Scientist: The target is a bacterial MarR family transcriptional regulator: MKSLRLKRVYEAPGPDDGTRILVDRLWPRGIAKEKARIDLWLREIAPSDALRKRFHGKPEEWEAFCEAYAGELEGEAAQAAAGELLDRLAQGPVTLLFAARDERRNNAVALRAWLKRRGGGSPG

The starting nanobody, numbered sequentially, is: QLQLVESGGGLVQAGGSMRLSCAASGTISDTYVGWHRQAPGKQRELVAKIFGGITYYDDSVKGRFTISRDNTKNTVYLQMNSLKVEDTAVYYCAALVADEEAQQYWGQGTQVTVSS

Predicted structure:
């Protein structure tokens, strides 16, 4: 069984993390690349700067953020990045890394929910 | 629980063509779907995959095989042209559901035999 986990990039890497994929547009402040243990940086899957700025500090607008982000995820570059993420997930566990302090409402949470909706066509 | 059923396999002469179908019991329009094959004595290998509008082909089949999707029939196809004896294998369809536990669903396989 494969897992798709979420973890703040500032938390220590764990043995069960599998492939560690950064899904932020900007490299996390204060982390040297040789110490980060980041296997893949998928900048093209991250929310645009405009979207990030528009929704920063507005947790009450979470659903609007998720809808806008889903719209961006339909773009060609984001689709290619999502395919790359799914390639790794097909081979083993994946941990999506993010810098946001709010662990319940961030781009990684939205991304996993979007992936679940696209992959979860349960028969009725 | 997603169910996948492969069909279309059989015996074909080298140089011939064959189309495999993978029918799903549920919606797979945006699902990551791959065709894999396992030849006697070998490990199962990815042959082709499709996610959204993005496709991938193993080098051994590139230019000869085409993966496609018909969302109205919840079916993924593998068109195999210019078949070679080394393409002989059981072909499996797989779909990846990317939730927290990331479940991968497999069909039971269809035999393709290429004779010289």
């Amino acid at each position: 069984m494969k897992s798709l986990r979420l973890k703040r990039v500032y938390e220590a890497p764990g043995p069960d993390d599998g492939t560690r994929i950064l899904v932020d547009r900007l490299w996390p402040r204060g982390i040297a690349k040789e110490k980060a243990r980041i296997d893949l940086w998928l900048r093209e899957i991250a929310p645009s700067d405009a979207l990030r700025k528009r929704f920063h500090g507005k947790p009450e607008e979470w659903e609007a953020f998720c809808e806008a982000y889903a719209g961006e995820l339909e773009g060609e570059a984001a689709q290619a990045a999502a395919g790359e993420l799914l390639d790794r997930l097909a081979q083993g566990p994946v941990t999506l890394l993010f810098a946001a302090r709010d662990e319940r409402r961030n781009n990684a949470v939205a991304l996993r929910a979007w992936l679940k909706r696209r992959g979860g066509g349960s028969p009725g | 629980q997603l169910q996948l059923v492969e069909s279309g396999g059989g015996l074909v002469q080298a140089g011939g063509s064959m189309r495999l179908s993978c029918a799903a019991s549920g919606t797979i329009s945006d699902t990551y779907v791959g065709w894999h094959r396992q030849a006697p004595g070998k490990q199962r290998e990815l042959v082709a995959k499709i996610f959204g509008g993005i496709t991938y082909y193993d080098d051994s089949v590139k230019g000869r095989f085409t993966i496609s999707r018909d969302n109205t029939k919840n079916t993924v196809y593998l068109q195999m042209n210019s078949l070679k004896v080394e393409d002989t294998a059981v072909y499996y369809c797989a779909a990846l559901v990317a939730d927290e536990e990331a479940q991968q669903y497999w069909g039971q396989g269809t035999q393709v035999t290429v004779s010289s």

All structures and binding outcomes here are computer predictions, not measurements.

What does D30W+E100L do to the binder?

Colleague: Asp30 forms a salt bridge with target Arg118, and Glu100 shares a backbone hydrogen bond with target Leu4. Predicted affinity decreases sharply. The mutant cannot be placed reliably, so the lost charge pair is only a possible cause.

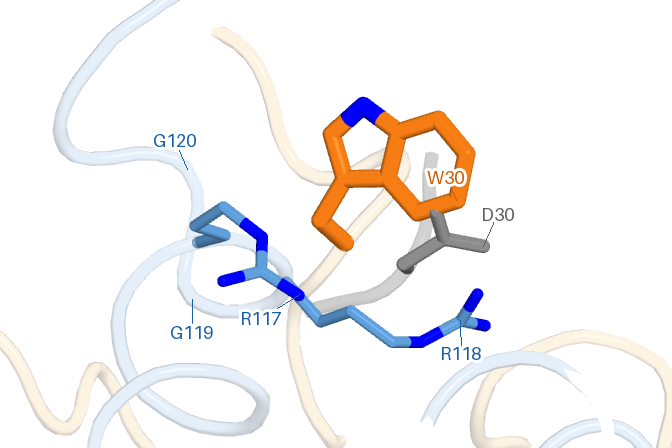
D30W beside target Arg118 and Gly119, with the old side chain gray, the new one orange and target residues blue. Here and below, any dashes link polar atoms that lie close in one sampled model; the text goes by what most predictions agree on, which may be fewer bonds.

Scientist: What about D30T+F51H+I54L?

Colleague: Besides Asp30, this changes Phe51, which rests against target Ala82, Gly83, Leu86 and Trp114, and Ile54, which grazes target Gln79 and Ala80. The mutant is predicted to bind worse. Its placement is uncertain, but histidine may be too polar for that hydrophobic patch.

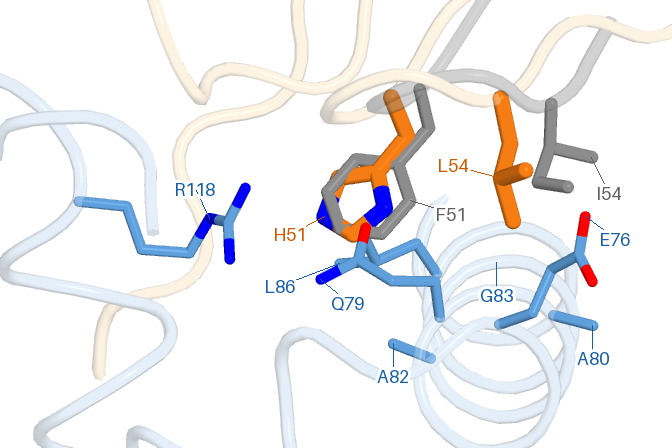
F51H and I54L near target Gln79, Ala82 and Leu86.

Scientist: And G26W+F51L?

Colleague: Gly26 lightly touches target Gly121 and Pro123, while Phe51 covers the hydrophobic patch. This is computed to be strongly unfavorable, with no dependable pose. Leucine may cover less surface than the ring, or tryptophan may crowd the binder's CDR1 loop.

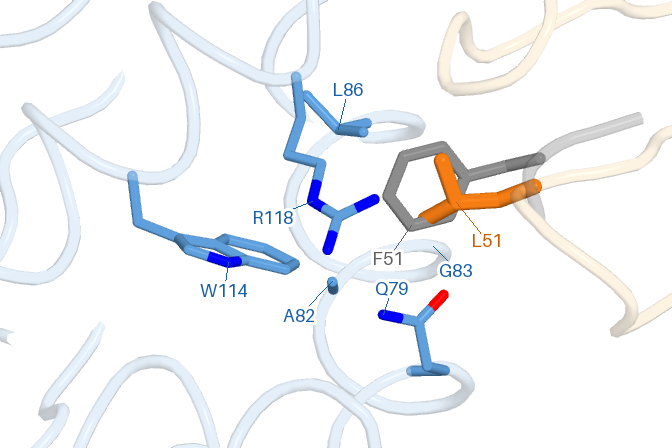
F51L facing target Ala82, Leu86 and Trp114.

Scientist: How does Y32Q+E101D fare?

Colleague: Tyr32 lies against target Leu86 and hydrogen-bonds to Asp87; Glu101 contacts target Met1. The mutant is expected to be a much weaker binder. Its contacts are unclear, though glutamine probably lacks the packing surface that tyrosine offers.

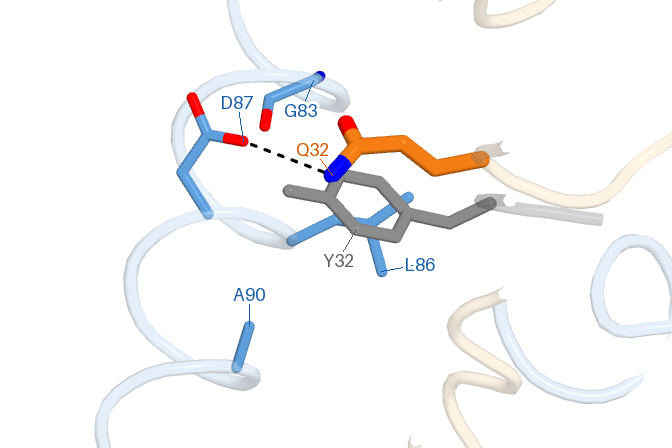
Y32Q beside target Leu86 and Asp87.

Scientist: Suppose the pair is Y32Q+E100P?

Colleague: That replaces the same tyrosine and the glutamate whose backbone pairs with target Leu4. Predicted affinity decreases steeply, and no reliable pose emerges. Proline has no amide hydrogen and restricts the backbone, which could add to any cost at position 32.

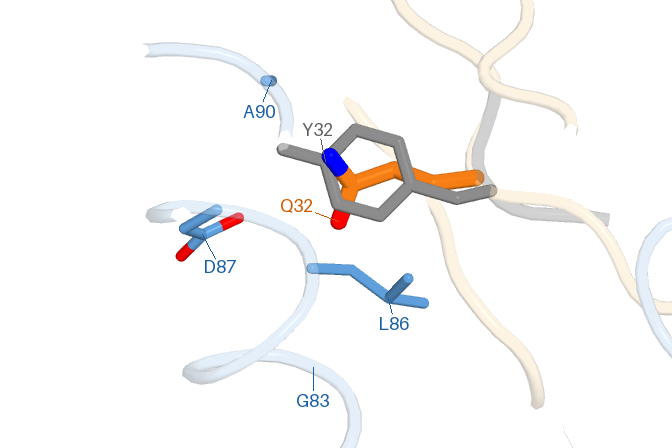
Y32Q with target Gly83, Leu86, Asp87 and Ala90.

Scientist: What happens with D30A+A102Q?

Colleague: Asp30 pairs with target Arg118, while Ala102 bonds to the backbone of target Lys2 and nestles against Ser3 and Leu89. The mutant is predicted to bind far worse. Without a trustworthy structure, the contacts cannot say why.

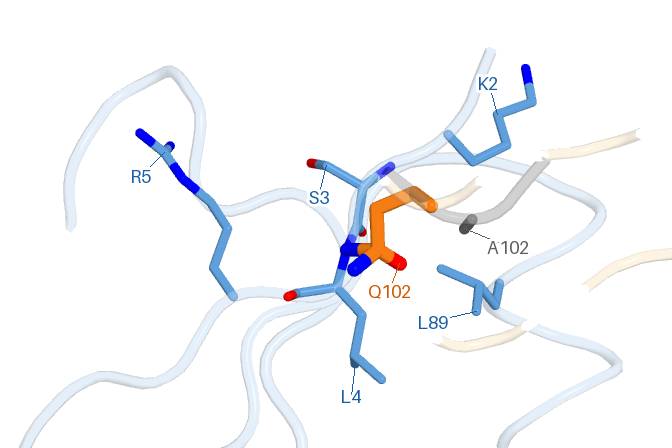
A102Q among target Lys2, Ser3 and Leu89.

Scientist: And Y32Q+Q104E?

Colleague: Tyr32 sits on target Leu86 and Asp87, and Gln104 only brushes target Lys2 and Ala90. This is computed to be highly unfavorable, with uncertain geometry, so the start remains the baseline. Y32Q is a recurring suspect, although it never appears alone.

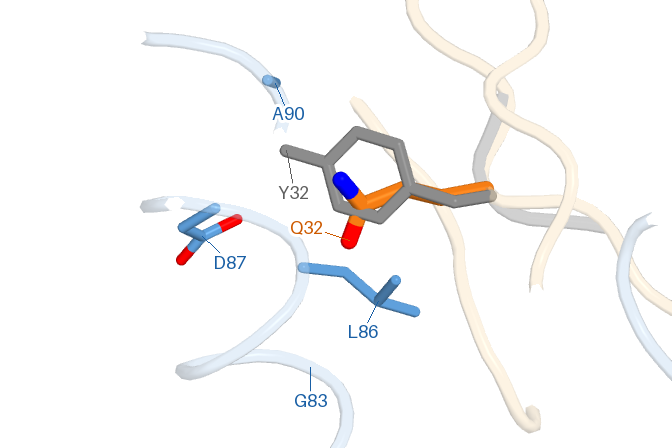
Y32Q overlaid on the baseline pose, near target Leu86 and Asp87.

Scientist: What about Y32M+A102Y+Q104L?

Colleague: On the target, Tyr32 meets Leu86 and Asp87, Ala102 meets Lys2, Ser3 and Leu89, and Gln104 skims Lys2 and Ala90. Predicted affinity increases greatly, making this the baseline. Met32 keeps the Leu86 contact, and Leu104 rests on Ala90. Tyr102 touches target Met1, Leu4 and Leu89, with hydrogen bonds to Ser3 and the Leu115 backbone. Added hydrophobic packing probably helps, though no single substitution can take credit. The binder's Asp30 salt bridge disappears, so it seems dispensable here.

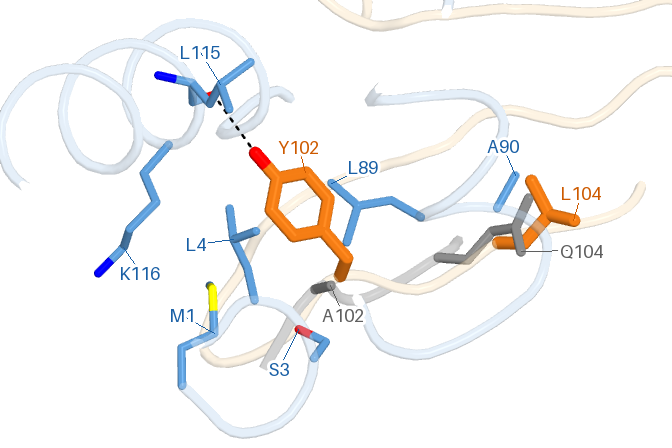
A102Y and Q104L with target Leu4, Leu89, Ala90 and Leu115.

Scientist: From there, what does I28L+F51N do?

Colleague: Ile28 has no lasting target contact, whereas Phe51 leans on target Ala82 and Leu86. A much weaker binder is expected, and its pose is unresolved. As with histidine and leucine, losing the large hydrophobic ring at 51 is a plausible cause.

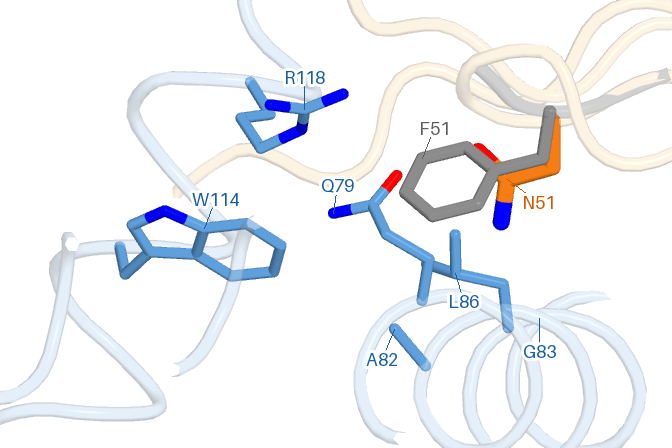
F51N overlaid on the baseline pose, near target Ala82, Leu86 and Trp114.

Scientist: And M32Y+Y102V?

Colleague: Met32 touches target Leu86, and Tyr102 spans target Met1, Leu4 and Leu89. The mutant is predicted to bind better and becomes the baseline. The binder shifts, with Tyr32 regaining its hydrogen bond to target Asp87 and Val102 fitting against target Leu4, Leu115 and Lys116. Either the restored bond or valine's compact hydrophobic fit could explain the gain.

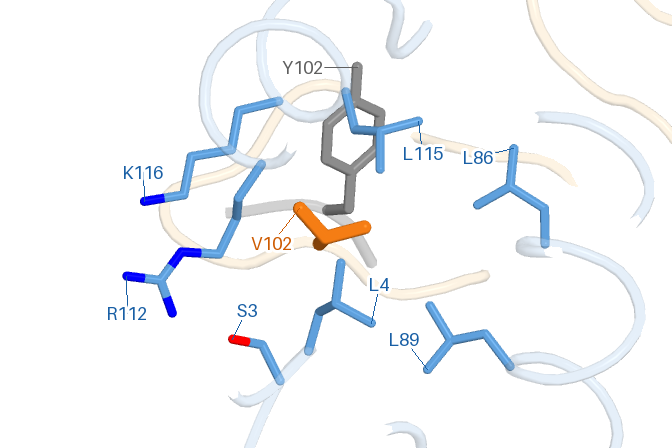
Y102V near target Leu4, Leu115 and Lys116, with the old binder overlaid on the new pose.

Scientist: How about T31V+G52P?

Colleague: Thr31 hydrogen-bonds to the backbone of target Arg118 and Gly120, and Gly52 just reaches target Gln79 and Arg118. The pair is computed to be very unfavorable, leaving no credible pose. Valine lacks threonine's hydroxyl, and proline may distort CDR2.

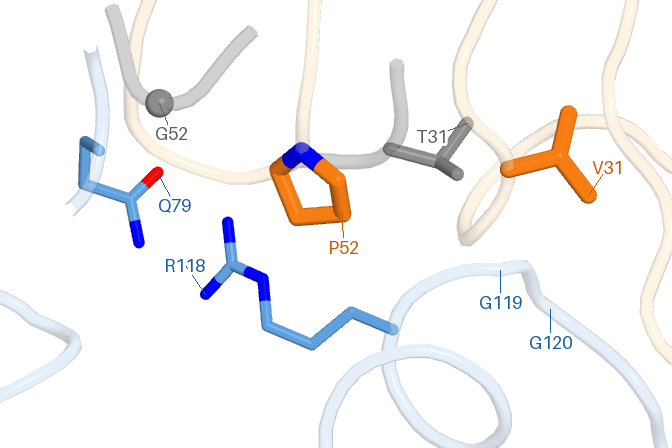
T31V and G52P near target Gln79, Arg118 and Gly120.

Scientist: What of T31N+V97I?

Colleague: Thr31 makes those backbone bonds, while Val97 grazes target Gly119 and Gly120. Predicted affinity decreases substantially. Asn31 contacts Gly119 without the hydrogen bonds, Ile97 stays peripheral, and binder Leu96 loses its backbone bond to Gly120. This target loop may need a precisely placed hydroxyl.

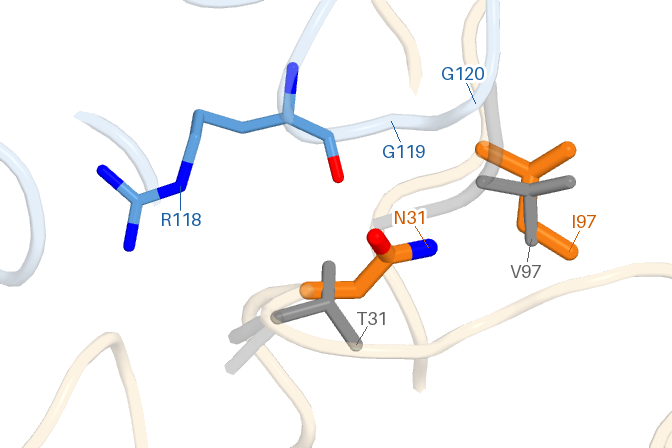
T31N and V97I beside target Arg118, Gly119 and Gly120.

Scientist: And Y32R+L96D?

Colleague: Tyr32 covers target Gly83, Leu86 and Asp87; Leu96 lies against target Leu86, Arg118 and Gly119. The mutant is predicted to bind much worse. Its arrangement is uncertain, but burying charges around Leu86 would probably be costly.

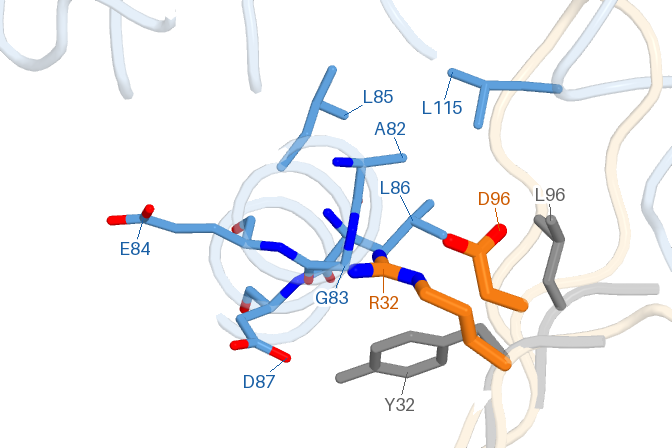
Y32R and L96D overlaid on the baseline pose, around target Leu86 and Asp87.

Scientist: What does T27Y+Q103I give?

Colleague: Thr27 shares a backbone hydrogen bond with target Gly121, and Gln103 brushes target Met1 and Leu89. This is expected to be a far weaker binder. Ile103 settles against Met1, but Tyr27 loses the bond and only skims target Gly120. The bulky ring may disturb the pairing between the loops.

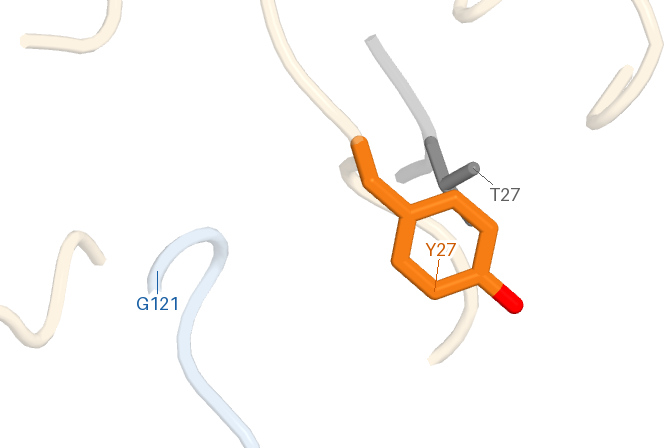
T27Y beside target Gly121.

Scientist: And Y32Q+A98V+Q103S?

Colleague: Tyr32 bonds to target Asp87, Ala98 hugs target Gly119 and bonds to the Gly120 backbone, and Gln103 is peripheral. Predicted affinity decreases markedly. The pose shifts: Gln32 keeps the Asp87 bond, Val98 moves to target Leu115 and Lys116, and Ser103 has no stable contact. Binder Asp30 and Thr31 lose their bonds to target Arg118. Valine may be too bulky beside the glycines, or the missing ring may matter.

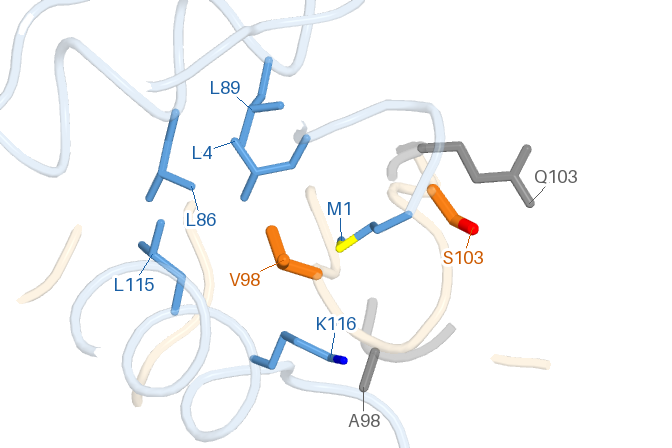
A98V and Q103S near target Met1, Leu115 and Lys116, with the old binder overlaid on the new pose.

Scientist: What about K49R+E100D?

Colleague: Lys49 forms a salt bridge with target Asp87 and bonds to the Gly83 backbone; Glu100's backbone bonds to target Lys116. The pair is computed to be favorable and is carried forward. Arg49 keeps the salt bridge but loses the Gly83 bond, and Asp100 keeps the Lys116 bond. Binder Glu101 gains a salt bridge with target Lys2, and Phe51 reaches target Gln79, so the benefit may be indirect.

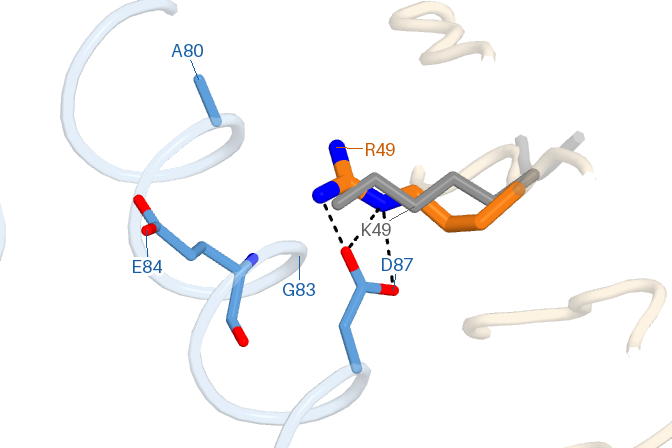
K49R beside target Gly83 and Asp87.

Scientist: Which design ranks highest overall?

Colleague: The one carrying K49R+E100D+A102V+Q104L, predicted to bind far better than the start: QLQLVESGGGLVQAGGSMRLSCAASGTISDTYVGWHRQAPGKQRELVARIFGGITYYDDSVKGRFTISRDNTKNTVYLQMNSLKVEDTAVYYCAALVADDEVQLYWGQGTQVTVSS

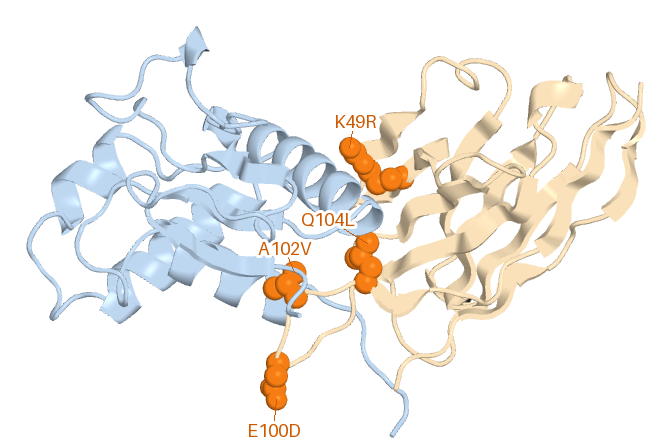
The final complex, with the target pale blue, the binder pale orange and side chains differing from the start as orange spheres.

Scientist: So what does this target want from a binder?

Colleague: Along the target helix from Gln79 to Ala90, the predictions favor hydrophobic cover from binder Phe51, Leu96 and Leu104, with Tyr32 and a positive residue at 49 engaging target Asp87. They favor a hydrophobic side chain such as valine at 102, against target Leu4 and Leu115, and an acidic one at 101 near target Lys2. The target's glycine-rich loop appears to suit the small binder residues Thr27, Thr31 and Ala98, which hydrogen-bond to its backbone.

Because substitutions always come in groups, these preferences are inferences. The predictions argue against replacing Phe51 or Thr31, placing glutamine at 32, putting charges at 32 and 96, or adding bulk beside the target's glycines.